# Shaping a minibinder against a YdhG-like protein

The target is a YdhG-like domain-containing protein from Microbacterium. The site in question spans several of its strands, together with neighboring loops and helices, and offers a mix of aromatic side chains, charged groups and exposed backbone.

Target sequence: MGTIDDYLTDLDAADRAVIDRVYAIATEEVPDAEQGKGYGMPALVLAGKPLLSVMRAKKHIGVYPFSPEAVAAVAGLLDGHPDISVDKGTIRFQPEHPLPEDAVRALVRARVAQIDAA

The starting minibinder, 93 residues long: DDISIEYDKDKNEFRLRYDGELFSLYVKKDGDEIIFYDRENKNKVILLYDPEEDEVMEAIYLEDGDVILLDDSDFSEEQLRLLKEVVREILNR

In silico complex, binder last:
């Protein structure tokens, strides 16, 4: 059982569904990614580098692509989306207003491009 | 200046100030990661060092479950030199 699978098991059902959706989209984009850890967080890992972690905090769900550049690349896709906060390296959202699918795909693609260029 | 770093080698104690709070942290190695944690394990900092790029990234885990990611650009040159020196010492054990 993988690190993300273990993490999801401990969540309540509503959070699990929202977070699992983000990971499902990411896995569709990057079938070669494996479950692992990035800086202690359960994460998808590609080529030995952390690709994406999505975790529930007390007041929001945090999205961690391990790349401020990847977050910056998709910030425009999030304009006008309710209850979203975009910081350096992090996107925070509420389960009631999930991230758009195209934003998730673009975020993951930007990080993959960065990993491939390394 | 939101971040400052002190390392007390005699006590093997790492002190991090973030957003006005001071954390006295114990250190352990977990594979390739260096973990700094408080006594109650409520806050922790996880470091990963990339020796090819000579870069450090930090993940600060907060009590409310939020995570703050920092990189080289979040530290002064003096802080970064000290941090890398400590990281290299611990990883070479």
């Amino acid at each position: 059982m993988g690190t993300i699978d273990d993490y999801l098991t401990d969540l309540d059902a509503a959070d699990r569904a929202v977070i699992d959706r983000v990971y499902a989209i990411a896995t569709e984009e990057v079938p070669d990614a494996e479950q692992g850890k990035g800086y202690g967080m359960p994460a998808l890992v590609l080529a030995g580098k952390p690709l994406l972690s999505v975790m529930r905090a007390k007041k929001h769900i945090g999205v961690y692509p391990f790349s401020p550049e990847a977050v910056a690349a998709v910030a425009g896709l999030l304009d006008g989306h309710p209850d979203i906060s975009v910081d350096k390296g992090t996107i925070r959202f509420q389960p009631e207003h999930p991230l758009p699918e195209d934003a998730v795909r673009a975020l993951v693609r930007a990080r993959v491009a960065q990993i491939d260029a390394a | 200046d939101d971040i400052s770093i002190e390392y007390d080698k005699d006590k093997n104690e790492f002190r991090l100030r973030y957003d006005g709070e001071l954390f006295s942290l114990y250190v352990k190695k977990d594979g390739d990661e260096i973990i700094f944690y408080d006594r109650e394990n409520k806050n922790k900092v996880i470091l990963l060092y990339d020796p090819e790029e000579d870069e450090v990234m930090e993940a600060i885990y907060l009590e409310d479950g939020d995570v703050i990611l920092l990189d080289d650009s979040d530290f002064s040159e003096e802080q970064l030199r000290l941090l890398k020196e400590v990281v290299r010492e611990i990883l070479n054990r």

All structures and binding effects here come from computed models of the complex and assessments of their interfaces, not from measurements. Each design adds substitutions to the running best, initially the starting sequence, and is compared with it. Substitutions always refer to the binder.

## The binder's strands and loops

Design 1 makes A59->V + D64->N, in strand 6 and the loop after it, and is predicted to weaken binding. It enlarges a small side chain and removes a negative charge. Neither it nor the start docks reliably, so contacts cannot explain the difference.

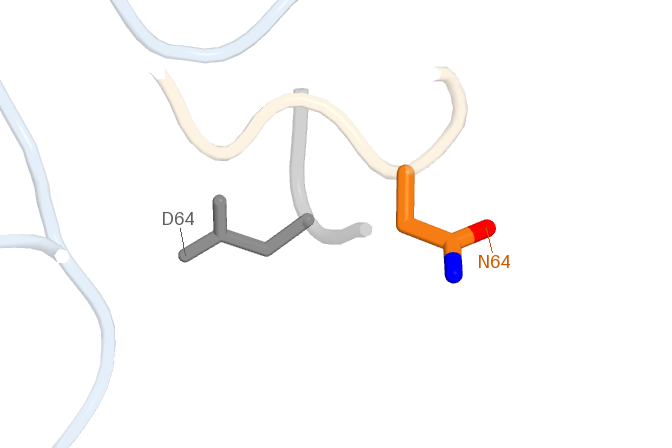
D64->N, with the old side chain gray and the new one orange; target residues, blue in other close-ups, are too distant to be drawn. The close-ups each come from a single predicted structure, whose polar contacts are dashed; only those that persist from model to model count as bonds in the text.

With E33->P + I68->V, in strands 4 and 7, design 2 is also predicted to weaken binding. Proline lacks the backbone NH used in strand pairing, a possible liability, but the binder's placement remains uncertain.

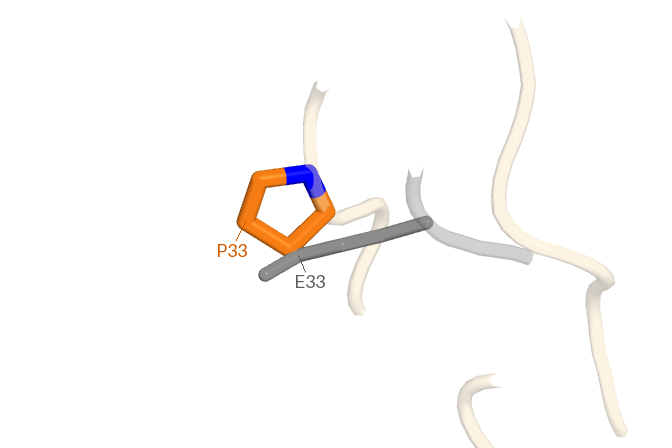
E33->P, with no target residue near enough to be drawn.

Design 3 combines I46->M + D64->I, in strand 5 and a loop, and predicted binding weakens. A flexible methionine and a newly hydrophobic loop residue produce no dependable interface.

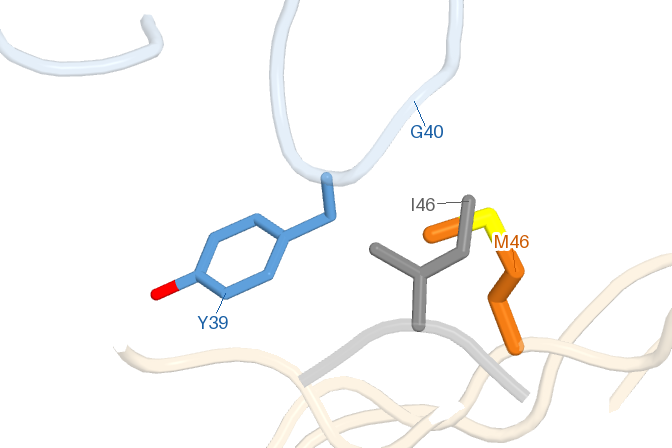
I46->M beside target Y39 and G40.

In design 4, G65->I + D66->F on strand 7 is predicted to weaken binding. Bulky hydrophobic groups replace a glycine and an acid, again without a settled pose to interpret.

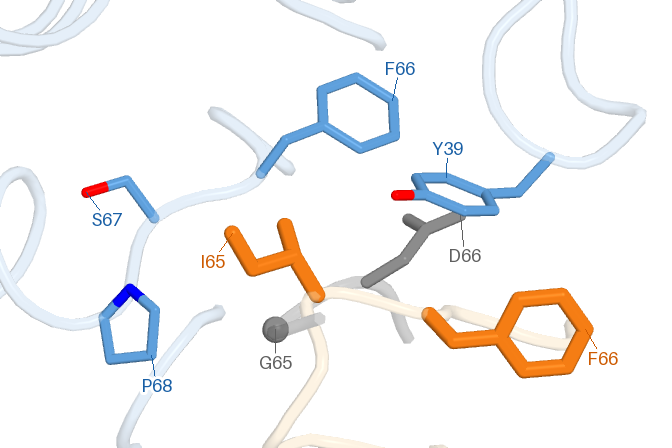
G65->I + D66->F with target Y39, F66, S67 and P68.

Design 5, Y61->K + D71->E + D74->A, weakens predicted binding too. It adds a positive charge to strand 6 and alters the acidic loop after strand 7. Docking is still unresolved, and the start remains the running best.

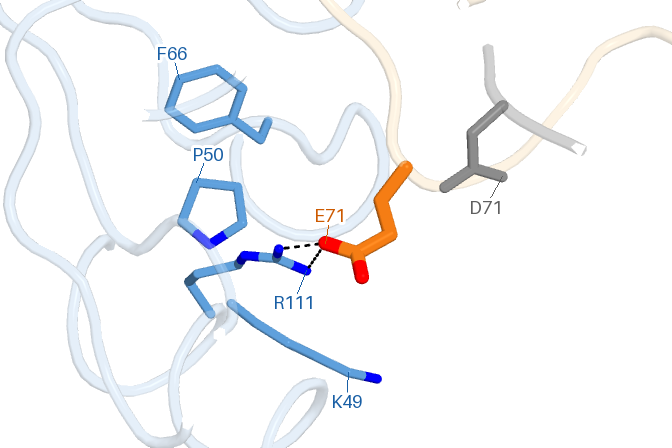
D71->E with target K49, P50, F66 and R111.

## Strands 5 to 7 and the target's aromatic residues

Design 6 places V67->I + L69->M on strand 7 and is predicted to strengthen binding, becoming the running best. The binder now adopts a well-defined pose. Its I67 rests against target M41 and Y64 and makes backbone hydrogen bonds to target Y64 and R92, while its M69 meets target F66. Slightly more hydrophobic reach may help seat the strand, though neither substitution can take the credit alone.

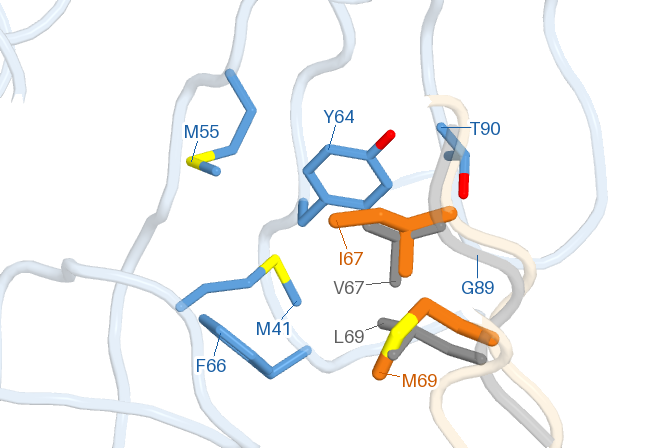
V67->I + L69->M among target residues including M41, Y64 and F66.

I46->A + L48->G, on strand 5, strengthens predicted binding in design 7, and both are kept. Neither original side chain touched the target consistently. Now A46 packs against target Y39, and G48 just brushes it. Elsewhere, binder E33 gains packing with that tyrosine and a hydrogen bond to its backbone, and binder D50 forms a salt bridge with target K49. Trimming the strand plausibly makes room for the tyrosine's loop to approach.

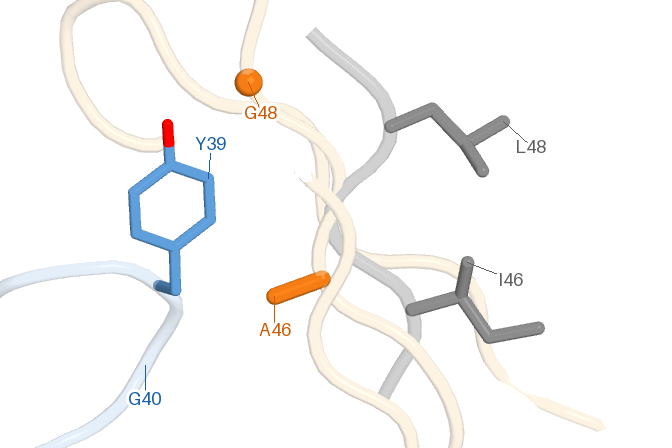
I46->A + L48->G beside target Y39 and G40.

Design 8 makes G65->A + I68->L on strand 7 and is predicted to weaken binding sharply. G65 had only grazed target A57, and I68 target R92, yet the reliable pose disappears. Such light contacts explain little. The strand may depend on glycine's backbone freedom, on isoleucine's preference for extended structure, or on both.

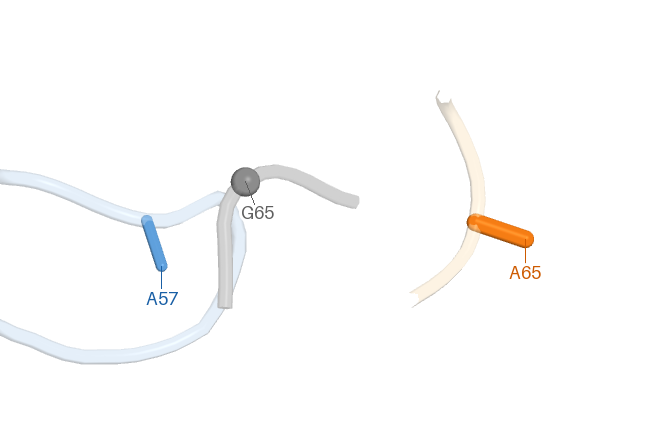
G65->A, overlaid on the earlier pose, near target A57.

For design 9, M57->I + I67->V in strands 6 and 7, the prediction is weaker binding. M57 reached both Y39 and F66 of the target, whereas I57 reaches only Y39. V67 still meets target M41 and Y64, but binder M69 loses its contact with that Y64. Shorter side chains seem to cover this aromatic surface less completely.

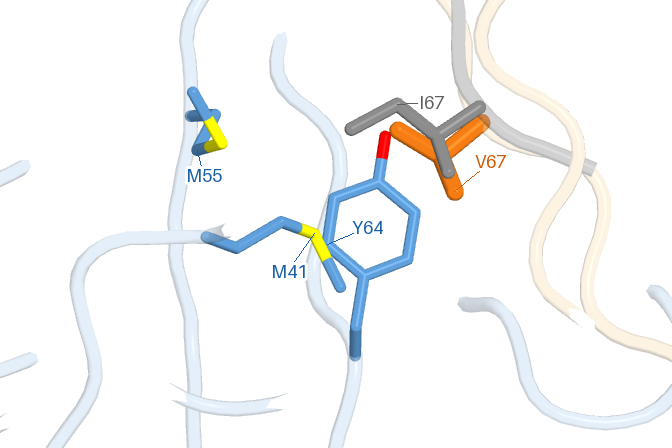
I67->V with target M41, M55 and Y64.

Design 10 pairs G48->W + D74->E and is predicted to weaken binding greatly. Before, G48 lay lightly against target Y39 and loop residue D74 formed a salt bridge with target K88; afterward, no pose is trustworthy. Tryptophan may crowd the space opened on strand 5, although the longer acid could also disturb the salt bridge.

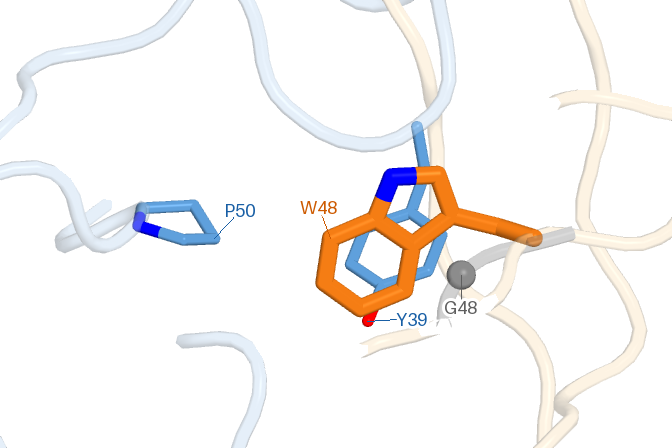
G48->W, overlaid on the earlier pose, with target Y39 and P50.

## Strands 6 and 7 and the site's charged edges

Design 11 brings E55->K + M57->L to strand 6 and is predicted to strengthen binding, so it becomes the running best. E55 had no consistent partner, while K55 forms a salt bridge with target E69, despite lying near the positive target R111. L57 keeps methionine's contacts with target Y39 and F66 and adds P68, suggesting that its forked tip suits this patch.

Nearby, binder E52 and E53 settle against target K49, and E53 pairs with target R111, while binder M69 leaves target M41. The improvement could come from charge, shape or both.

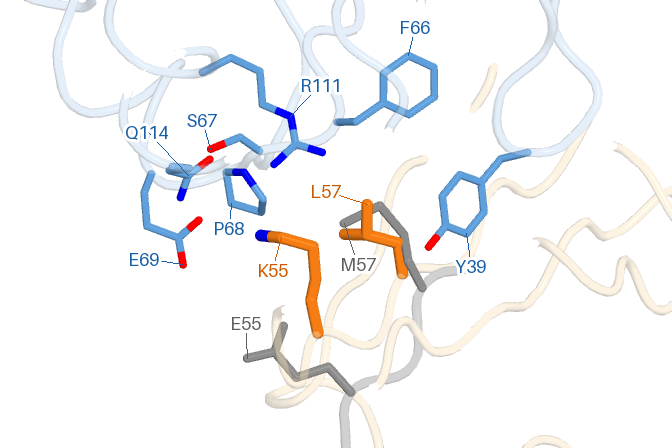
E55->K + M57->L with target residues including Y39, F66, P68, E69 and R111.

With D30->A + Y61->H + D66->Y, in strands 3, 6 and 7, design 12 strengthens predicted binding, and all three carry forward. Binder D66 had touched and hydrogen-bonded to target H60 and formed a salt bridge with target R92. Y66 lies against both and hydrogen-bonds to R92, so a broad ring with a polar tip may serve better here than a charge.

H61 retains the old tyrosine's packing against target G40 and M41 and its hydrogen bond to the Y39 backbone, but loses the one to the M41 backbone. A30 gives up a faint contact with target K37. Binder K44 gains a hydrogen bond to the backbone of target G40, while the contacts that binder E52 and E53 just acquired are lost. The three substitutions' contributions cannot be separated.

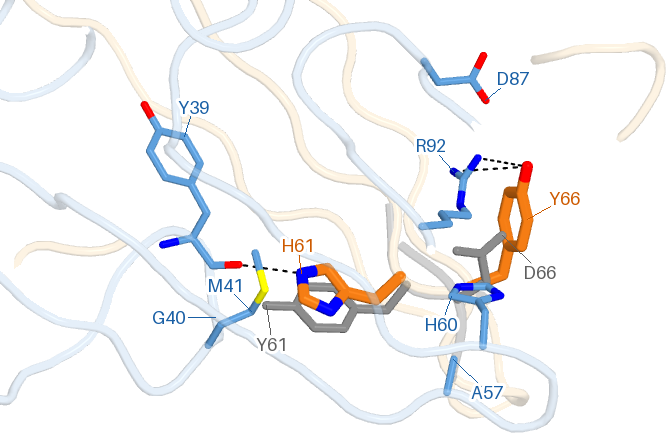
Y61->H + D66->Y with target residues including Y39, G40, M41, H60 and R92.

Design 13, L57->Q + D71->N, is predicted to weaken binding substantially. Polar Q57 still touches target Y39 but loses F66 and P68. In the loop, N71 removes a like-charge pairing with target E69, but gives up the salt bridge to target K88 and the packing against P68, leaving only a glancing contact with K88. Binder K55 also loses its salt bridge, and binder E33 and K44 their hydrogen bonds to target G40. Both lost hydrophobic coverage and lost charge pairing probably matter.

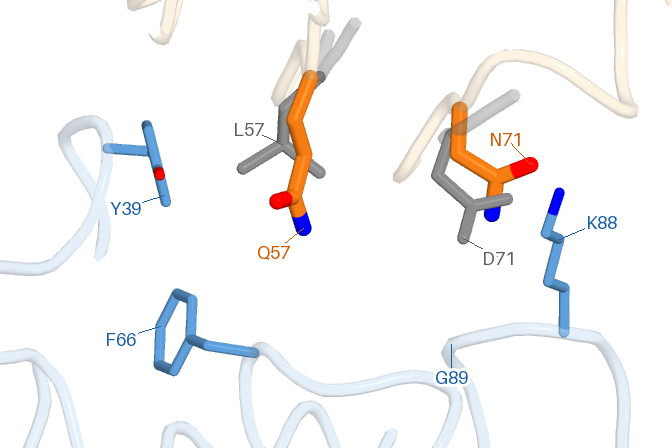
L57->Q + D71->N with target Y39, F66, K88 and G89.

## Around the target's Y39 loop and R92

In design 14, R15->F + A59->V + L91->Q weakens predicted binding by a wide margin. Positions 15, in strand 2, and 91, in the helix, have no stable target contact before or after, so any effect there may act through the binder's fold. V59 packs against target Y39, which alanine only skimmed. Binder E33 gains packing with Y39 but loses its hydrogen bond to target G40; binder M69 reaches target G89, while I67 loses target M41. The extra bulk may disturb neighboring contacts.

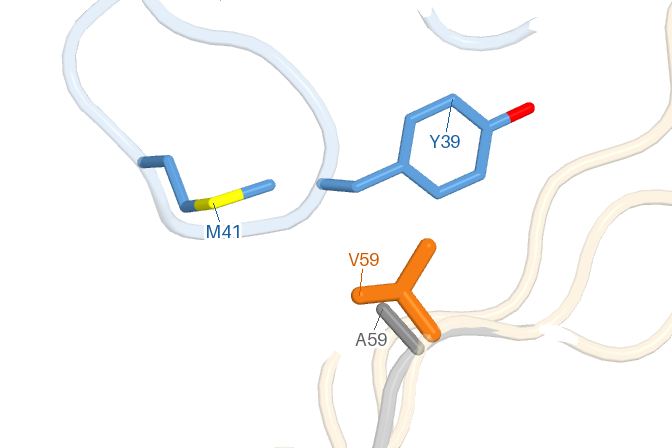
A59->V beside target Y39 and M41.

Design 15 makes L22->T + Y66->D and is predicted to weaken binding. Position 22, in strand 3, has no lasting target contact either way. D66 recovers its hydrogen bond to target H60 and salt bridge with R92, but the ring's packing against R92 is gone. Binder H61 also loses target M41, and E33 again exchanges its bond to target G40 for packing with Y39. This fits a preference for tyrosine at 66, though T22 could contribute.

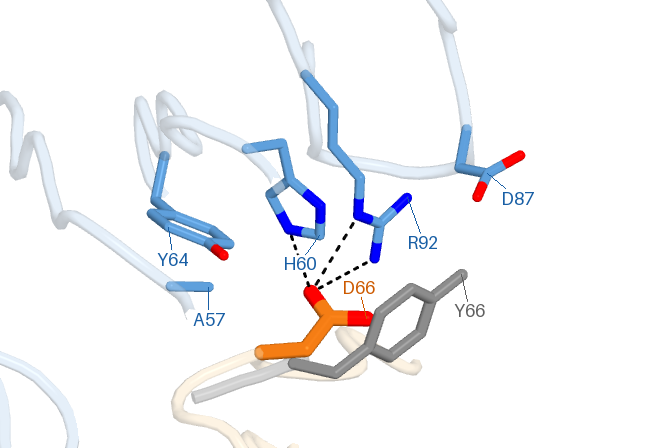
Y66->D with target A57, H60, Y64, D87 and R92.

I35->W + A59->V, in design 16, is predicted to weaken binding severely. On strand 4, I35 scarcely reached target G40, whereas W35 presses against Y39 and G40, and V59 also meets Y39. The binder shifts, losing the hydrogen bond from its K44 to target G40 and the packing of its D71 against target K88. Added bulk near this loop appears to displace interactions elsewhere.

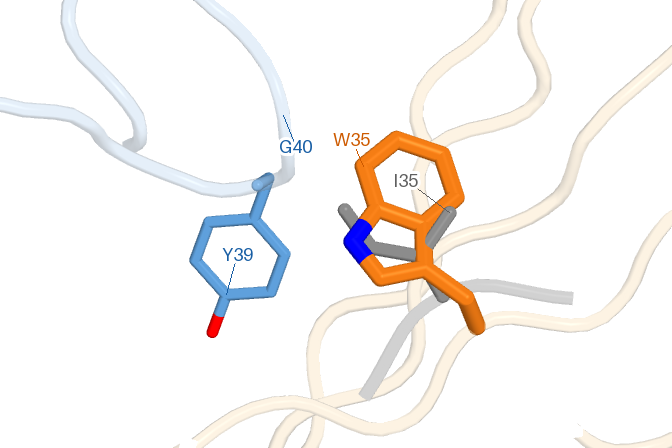
I35->W beside target Y39 and G40.

Design 17 combines A59->V + Y66->D, and predicted binding weakens. V59 again turns a light touch on target Y39 into packing, and binder M69 gains target G89. D66 trades the ring's packing against target R92 for a salt bridge, and hydrogen-bonds to target H60. Either substitution could be responsible, since each also appears in other weaker designs but never alone.

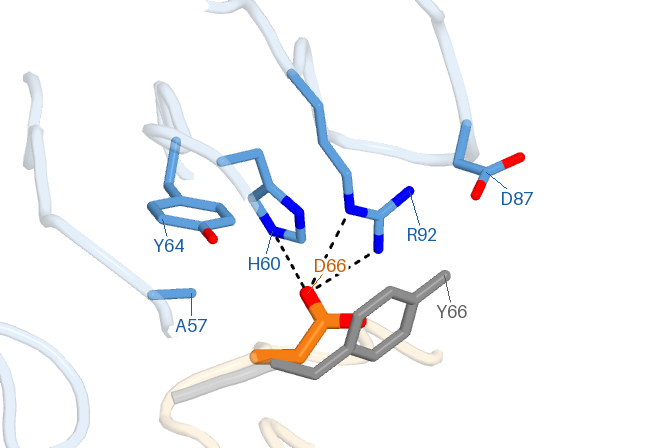
Y66->D amid target residues including H60, D87 and R92.

## The whole interface

Design 12 is the best overall, with a confidently modelled interface and far stronger predicted binding than the start. It carries D30->A + I46->A + L48->G + E55->K + M57->L + Y61->H + D66->Y + V67->I + L69->M.

Its sequence: DDISIEYDKDKNEFRLRYDGELFSLYVKKAGDEIIFYDRENKNKVALGYDPEEDKVLEAIHLEDGYIIMLDDSDFSEEQLRLLKEVVREILNR

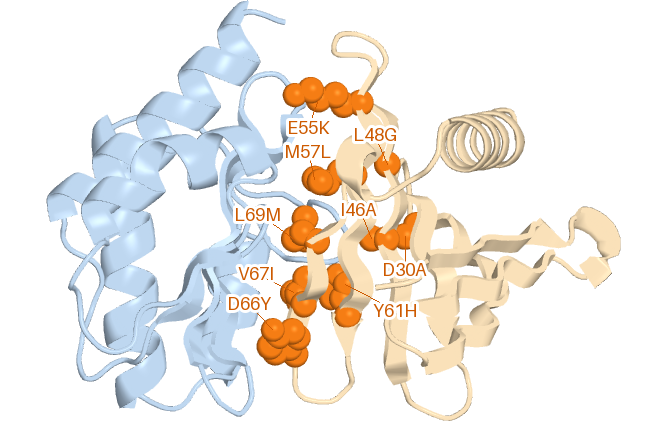
The final complex, with the target pale blue, the binder pale orange and side chains that differ from the start as orange spheres.

The predictions favor a hydrophobic center of closely fitted side chains: leucine at binder position 57 against target Y39, F66 and P68, and isoleucine at 67 against target M41 and Y64. Beside them, they favor tyrosine at 66 across target H60 and R92. Facing the target's Y39 loop, the preferred designs keep positions 46, 48 and 59 small, while binder E33, K44 and H61 hydrogen-bond to the loop's backbone. Complementary charges line the rim, with binder D50 and E52 meeting target K49, K55 meeting target E69, and D71 and D74 meeting target K88.

The predictions disfavor added bulk at binder positions 35, 48 and 59, isoleucine or glutamine at 57, aspartate at 66, a neutralized D71, and replacing G65 and I68 together. These substitutions all came in combinations, so each preference is an inference. Taken together, they point to a binder that covers the target's hydrophobic patch, matches the surrounding charges and leaves room for the Y39 loop.